Designing an antibody Fv against an MliC family protein

The target is an MliC family protein from Defluviicoccus vanus.

Target sequence: MIRSTFLCEDGRDLVVTFYTADPVRVVIVAGRRTIELPQALSASGARYSDGVTTFWNKGDQALFEWANGATHCRVRH

Starting Fv, with heavy (H:) and light (L:) chains each numbered sequentially: VH: QVQLQESGPGLVAPSQSLSITCTVSGFSLTSYKVNWVRQPPGKGLEWLGMINNNGQTLYNSALKSRLSISKDNSKSQVFLKMNSLHTDDTARYYCARPGSYGRFYWGQGTTVTVSS VL: DIVLTQSPASLSASVGETVTITCRASGNIRNELAWYQQKQGKSPQLLVYYASNLADGVPSRFSGSGSGTQYSLKINSLQPDDFGSYYCQHDYSEYLTFGGGTKLEIK

Computed backbone of the complex, before any changes:
Amino acid sequence: MIRSTFLCEDGRDLVVTFYTADPVRVVIVAGRRTIELPQALSASGARYSDGVTTFWNKGDQALFEWANGATHCRVRH
Amino acid sequence: QVQLQESGPGLVAPSQSLSITCTVSGFSLTSYKVNWVRQPPGKGLEWLGMINNNGQTLYNSALKSRLSISKDNSKSQVFLKMNSLHTDDTARYYCARPGSYGRFYWGQGTTVTVSS
Amino acid sequence: DIVLTQSPASLSASVGETVTITCRASGNIRNELAWYQQKQGKSPQLLVYYASNLADGVPSRFSGSGSGTQYSLKINSLQPDDFGSYYCQHDYSEYLTFGGGTKLEIK
């Protein structure tokens, strides 16, 4: 597994754990919430979604979407 | 070096089937997805479909009934098959692998002409 | 599906001029838009990603801007090497979606 912290334009930090198998998924810690998203299909990037919440990683950037909002994030090195 | 190279039949008759092979090097097909894109002469780019690292596929909905994408991981080859060819299928066919920052590594493309 | 409408379809300009190509999305794509340059007989090459980030090795006379549904590529002080075709592309869906292209020709 791989863990990264993302800094988002809406001011939140996401601690994202990428699981590369068994099954492929992400676990996102956003403040007091923990969100698990399964792998989803996409032509580009690594997309994780449960149909309501999406984390879509492309290089050192990601789009984080939820029911009525979205923010763009960048990995903290 | 990441490289992709397409190989196809050149000339194919209408109603026949098209088979194109994308041979890749510098990366493993078990770790990366591959996309297929075509470009008719003098026209724009059209996405055809993709095969994921685990073998799952996704197709352009307008072409889905005629397309099949498969791969052989051990041979580093991805295959595009298209049935029931029409002259409108004349195009340059590319395979491409996603990279960083929305970048793609593209093959040089192979031209397929559908003509009797 | 969110489609991209690119304009103009063709454009003639002289070396040293500044040109702007636009790309309109039929829905919000949240800056997940790239610009590509394609020379005759070659594969597309990335110029701009995430609407405004210049890809490595791309001259600073290229710039991307926009958000939501409206995006632009600007080329300042055109050089002879800049003539060719330009495509916008989004991947804010399961698919790749390309604009119709802009052919930039020397006047």

All structures and binding effects here are computed, and would need experiments to confirm them.

What's the predicted effect of H:Q56->R + H:Y101->Q on binding? Negative. The replacements add a positive charge to CDR-H2 and remove an aromatic ring from CDR-H3. Neither this design nor the start can be placed reliably on the target, so contacts offer no explanation. The start remains the running best.

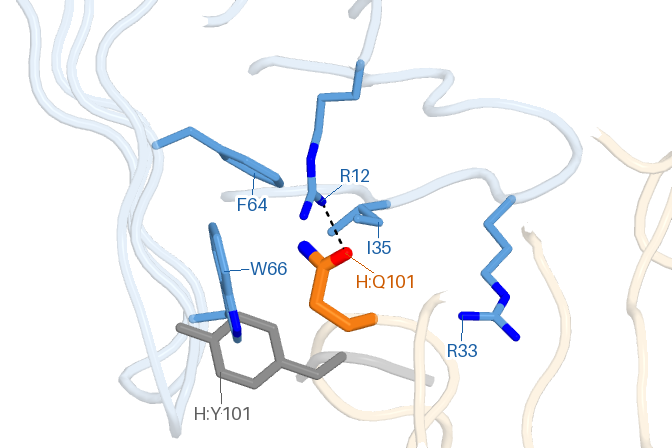
H:Y101->Q with the old binder laid onto the new pose, showing the old side chain in gray, the new in orange, and target R12, R33, I35, F64 and W66 in blue. Throughout, dashed lines are the polar contacts of just the one model drawn; only those that persist from model to model count as bonds in the text.

What binding outcome is expected of L:Y92->N relative to the running best? Likely impaired. A small amide replaces a large ring in CDR-L3, perhaps removing useful packing surface, but the docking is too uncertain to tell. The tyrosine stays.

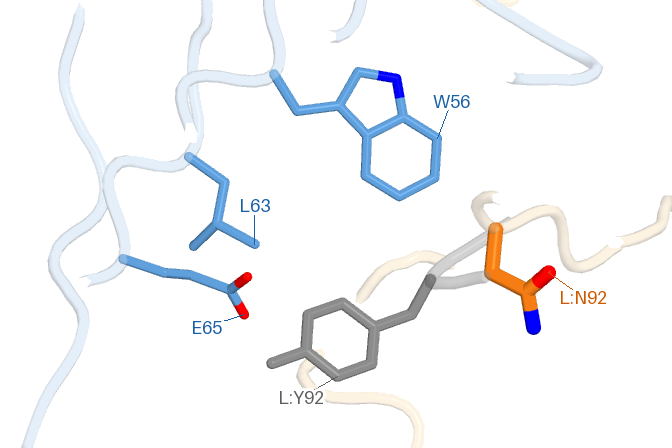
L:Y92->N with target W56, L63 and E65.

Does L:E94->H + L:L96->V cost us anything in binding? Yes, predicted binding falls. CDR-L3 gives up a negative charge and some hydrophobic reach. With no dependable model of the complex, neither loss can be tied to a contact, and both replacements are dropped.

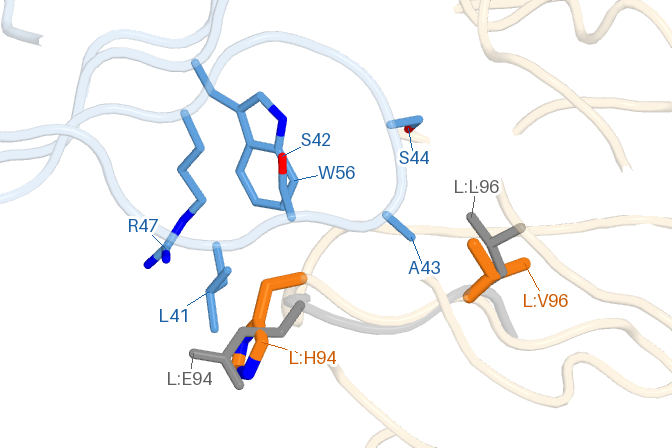
L:E94->H + L:L96->V with target L41, S42, A43, S44, R47 and W56.

Does the H:K33->T + H:N52->V design hold the target more tightly? Seemingly not; its modelled grip loosens. Short, branched side chains replace a charged lysine in CDR-H1 and a polar amide in CDR-H2. The binding geometry is still unresolved, leaving the cause open, and the start stands.

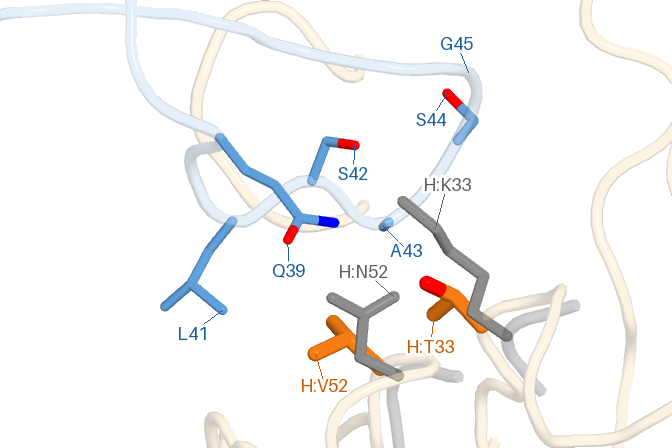
H:K33->T + H:N52->V with target Q39 and L41 through G45.

Is H:G102->E tolerated without loss of affinity? Yes, and predicted affinity even improves, making this the running best. The Fv now takes a well-defined position, with the new glutamate just grazing target K58. So faint a contact explains little; replacing a flexible glycine may instead help by steadying CDR-H3.

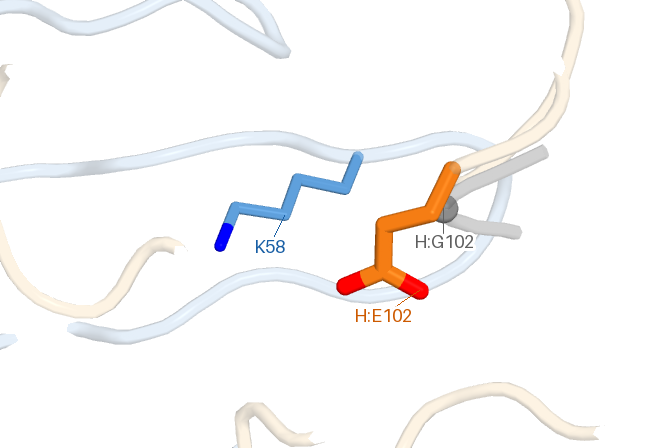
H:G102->E with target K58.

Following H:N53->F + H:L58->A, how does the binder compare with the running best? It is predicted to bind far worse, and is set aside. Beforehand, H:N53 hydrogen-bonds to target Q39 and H:L58 rests against target L41; afterwards, no reliable docking remains. Phenylalanine cannot make that bond and alanine lacks leucine's reach, so either CDR-H2 replacement could be responsible.

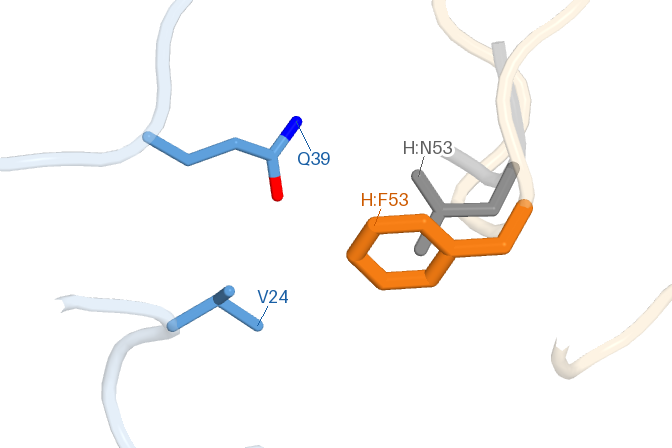
H:N53->F with target V24 and Q39.

What's the computed effect of H:N54->Y + H:P98->F on binding? Positive, and both are carried forward. Where H:N54 only brushes target Q39, the tyrosine lies against target V24, plausibly covering hydrophobic surface. H:98 merely trades a glancing contact with target A43 for one with S44.

Elsewhere, H:Q56 gains a hydrogen bond to target Q39, H:L58 meets target S42 and H:Y101 meets target K58. Meanwhile H:M50 loses its packing with target L41 and S42, as does H:N52 with L41. The gain may come from either replacement or from this wider resettling.

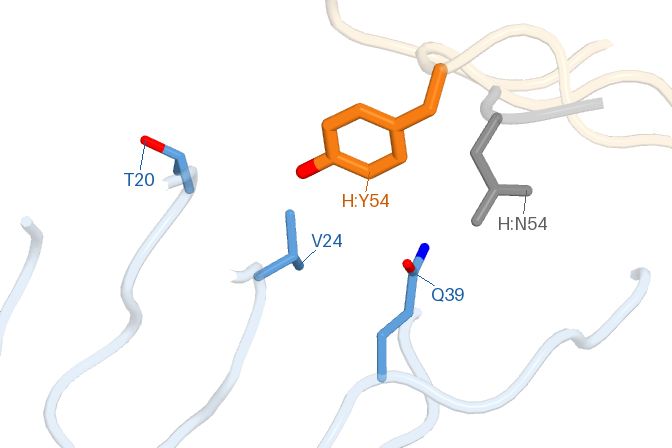
H:N54->Y with target T20, V24 and Q39.

What should we expect of binding after H:S100->R + L:D91->S? Likely much impaired, so the running best stands. H:S100 only skims target K58 and G59, whereas L:D91 forms a salt bridge with target K58 and both touches and hydrogen-bonds to S44. The new design has no trustworthy placement. Removing an acid and adding an arginine near the same lysine could each hurt.

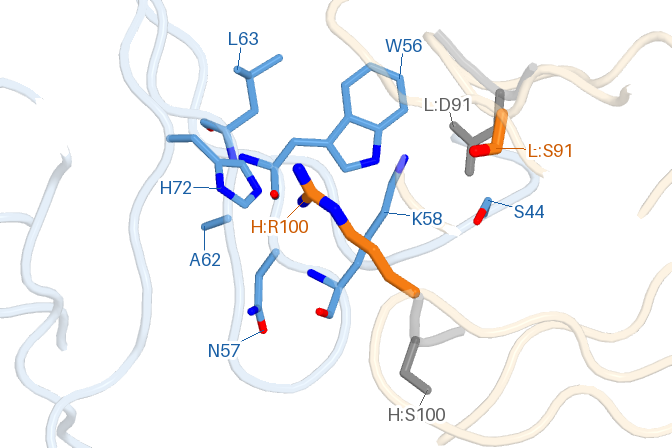
H:S100->R + L:D91->S laid onto the earlier design's pose, with target S44, W56, N57, K58, L63 and H72.

Is there any binding cost to H:N35->G + L:D91->S? Yes, a large predicted one, and neither is kept. Glycine cannot supply the side-chain hydrogen bond from H:N35 to the backbone of target A43, serine cannot form the salt bridge with target K58, and the docking again becomes uncertain. Two large losses sharing L:D91->S suggest that the aspartate matters, though neither isolates it.

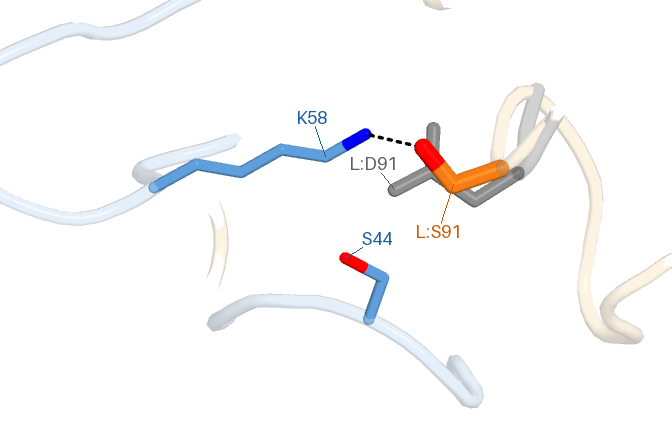
L:D91->S with target S44 and K58.

Does the L:Y50->L + L:N53->R design hold on more tightly? Seemingly yes, by prediction, and it becomes the running best. Leucine preserves the tyrosine's packing against target H72. L:N53 has no consistent partner, but arginine reaches target E9 for a salt bridge and Q61 for a hydrogen bond. L:E32 also gains a hydrogen bond to target H72. Together these links seem to outweigh the arginine's proximity to positively charged target R74.

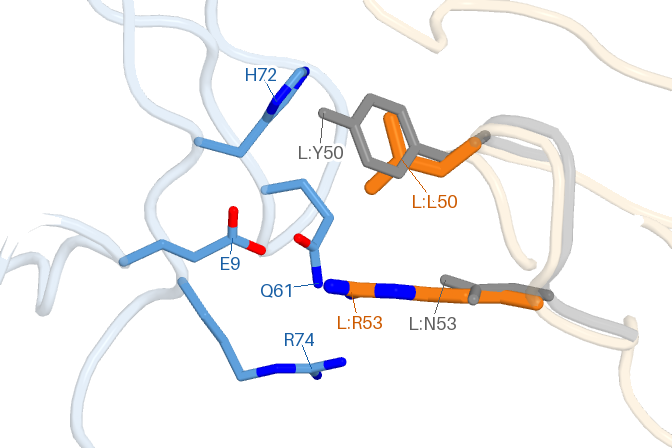
L:Y50->L + L:N53->R with target E9, Q61, H72 and R74.

Is H:Y101->W + L:E32->W tolerated without loss of affinity? No, predicted affinity drops sharply, and the pair is discarded. H:W101 keeps the packing against target K58 and Q61 and adds a hydrogen bond to the K58 backbone. L:W32 lies against target W56, K58 and L63, and L:R30 also reaches L63.

However, L:E32's salt bridge to target K58 and hydrogen bond to H72 disappear, along with L:L50's packing against target H72 and L:R53's bridge to target E9. Extra packing apparently cannot repay those losses.

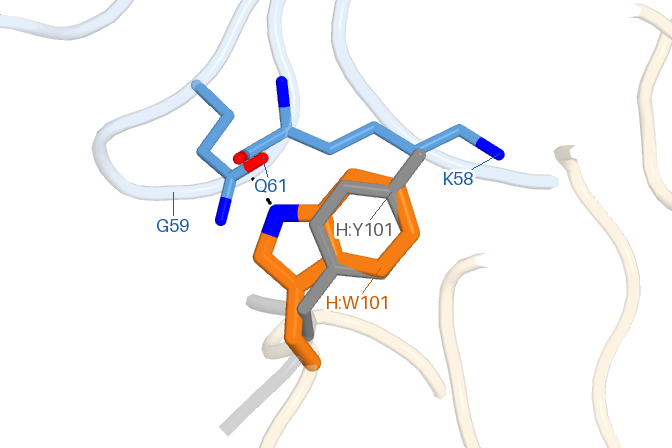
H:Y101->W with target K58, G59 and Q61.

After L:E32->G alone, how does binding compare with the running best? It is computed to be far worse, so the glutamate stays. Glycine makes no lasting contact, forfeiting the bonds to target K58 and H72. L:D91 also loses its packing against target S44, although L:Y92 gains some against target W56. This single replacement shows that L:E32 matters in the model, probably through its charge and hydrogen bonding, though glycine may also loosen the loop.

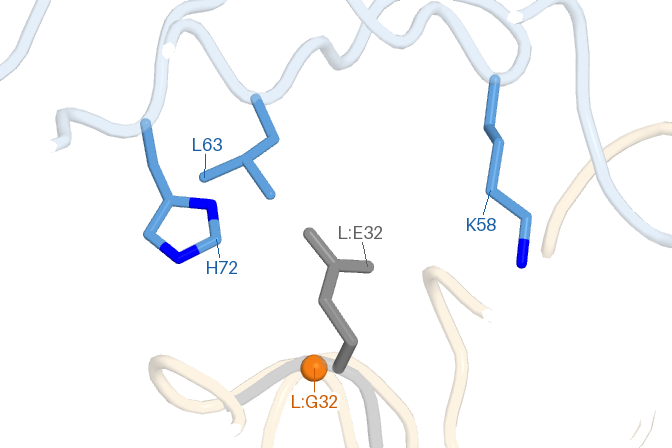
L:E32->G with target K58, L63 and H72.

What's the predicted effect of L:E32->Q + L:D91->W on binding? Strongly negative, leaving the running best unchanged. Both acids that pair with target K58 are gone, and the Fv no longer finds a convincing position. Glutamine keeps roughly the shape of glutamate without its charge, while tryptophan may crowd target S44. Their shares of the loss cannot be separated.

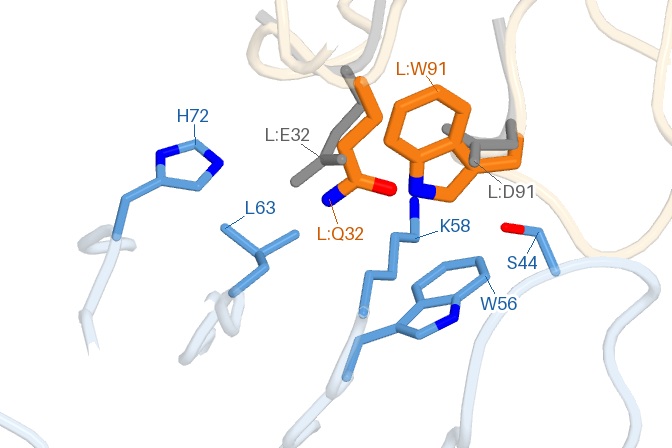
L:E32->Q + L:D91->W laid onto the earlier design's pose, with target S44, W56, K58, L63 and H72.

What binding outcome is expected from H:T57->L + L:S93->T? Likely improved, and both join the running best. Before and after, H:57 only grazes target L41 and L:93 only grazes target W56, so the contacts do not explain the gain. Both new side chains add nonpolar surface near hydrophobic residues, but any benefit from that is conjecture.

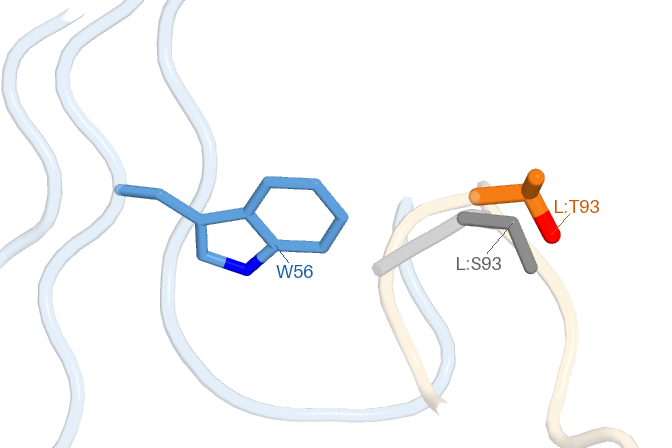
L:S93->T with target W56.

Does H:Y101->F + H:E102->Q cost us any binding? No cost; predicted binding holds about level, and without a gain the running best is retained. The ring at H:101 shifts from target K58 and Q61 to D60, and H:Y54 gains packing against target Q39. Glutamine removes the negative charge that H:E102 places near target D60, but finds no steady partner. Neither the hydroxyl nor that charge appears essential, although opposing effects could cancel.

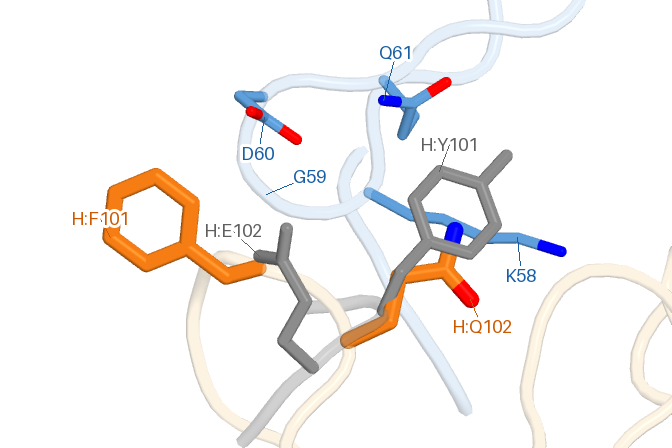
H:Y101->F + H:E102->Q with the old binder laid onto the new pose, beside target K58, G59, D60 and Q61.

The best design overall carries H:N54->Y + H:T57->L + H:P98->F + H:G102->E + L:Y50->L + L:N53->R + L:S93->T, and is predicted to bind far better than the start, with a confidently modelled interface.

Its sequence: VH: QVQLQESGPGLVAPSQSLSITCTVSGFSLTSYKVNWVRQPPGKGLEWLGMINNYGQLLYNSALKSRLSISKDNSKSQVFLKMNSLHTDDTARYYCARFGSYERFYWGQGTTVTVSS VL: DIVLTQSPASLSASVGETVTITCRASGNIRNELAWYQQKQGKSPQLLVYLASRLADGVPSRFSGSGSGTQYSLKINSLQPDDFGSYYCQHDYTEYLTFGGGTKLEIK

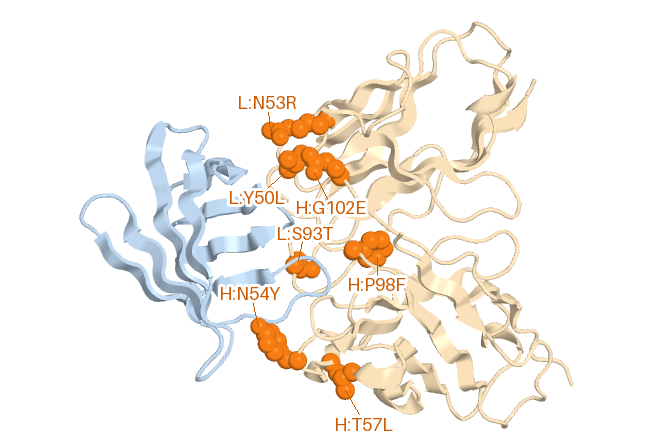
The whole final complex, with the target pale blue, the binder pale orange and side chains that differ from the start as orange spheres.

The predictions favor, above all, acidic partners for target K58. L:E32, which also bonds to target H72, has the most direct support; L:D91, which bonds to target S44, is supported by paired replacements. Nearby, they favor arginines facing target acids, L:R53 at E9 and the untested L:R30 at E65, with aromatic rings at L:92 against target L63 and E65 and at H:101 along target K58 to Q61.

Around target Q39 to G45, the model favors hydrogen-bonding groups backed by hydrophobic ones. H:K33, H:N35 and the backbone of L:E94 bond to the target's backbone, while H:W47, H:M50 and L:L96 surround target A43. H:Q56 bonds to target Q39, H:L58 covers target L41 and S42, and H:Y54 extends the packing to target V24.

The predictions argue against trading the light-chain acids for neutral side chains, whether small or bulky, and more tentatively against trimming H:N35 or H:L58. On this target, added packing appears to be a poor substitute for well-placed charge pairs.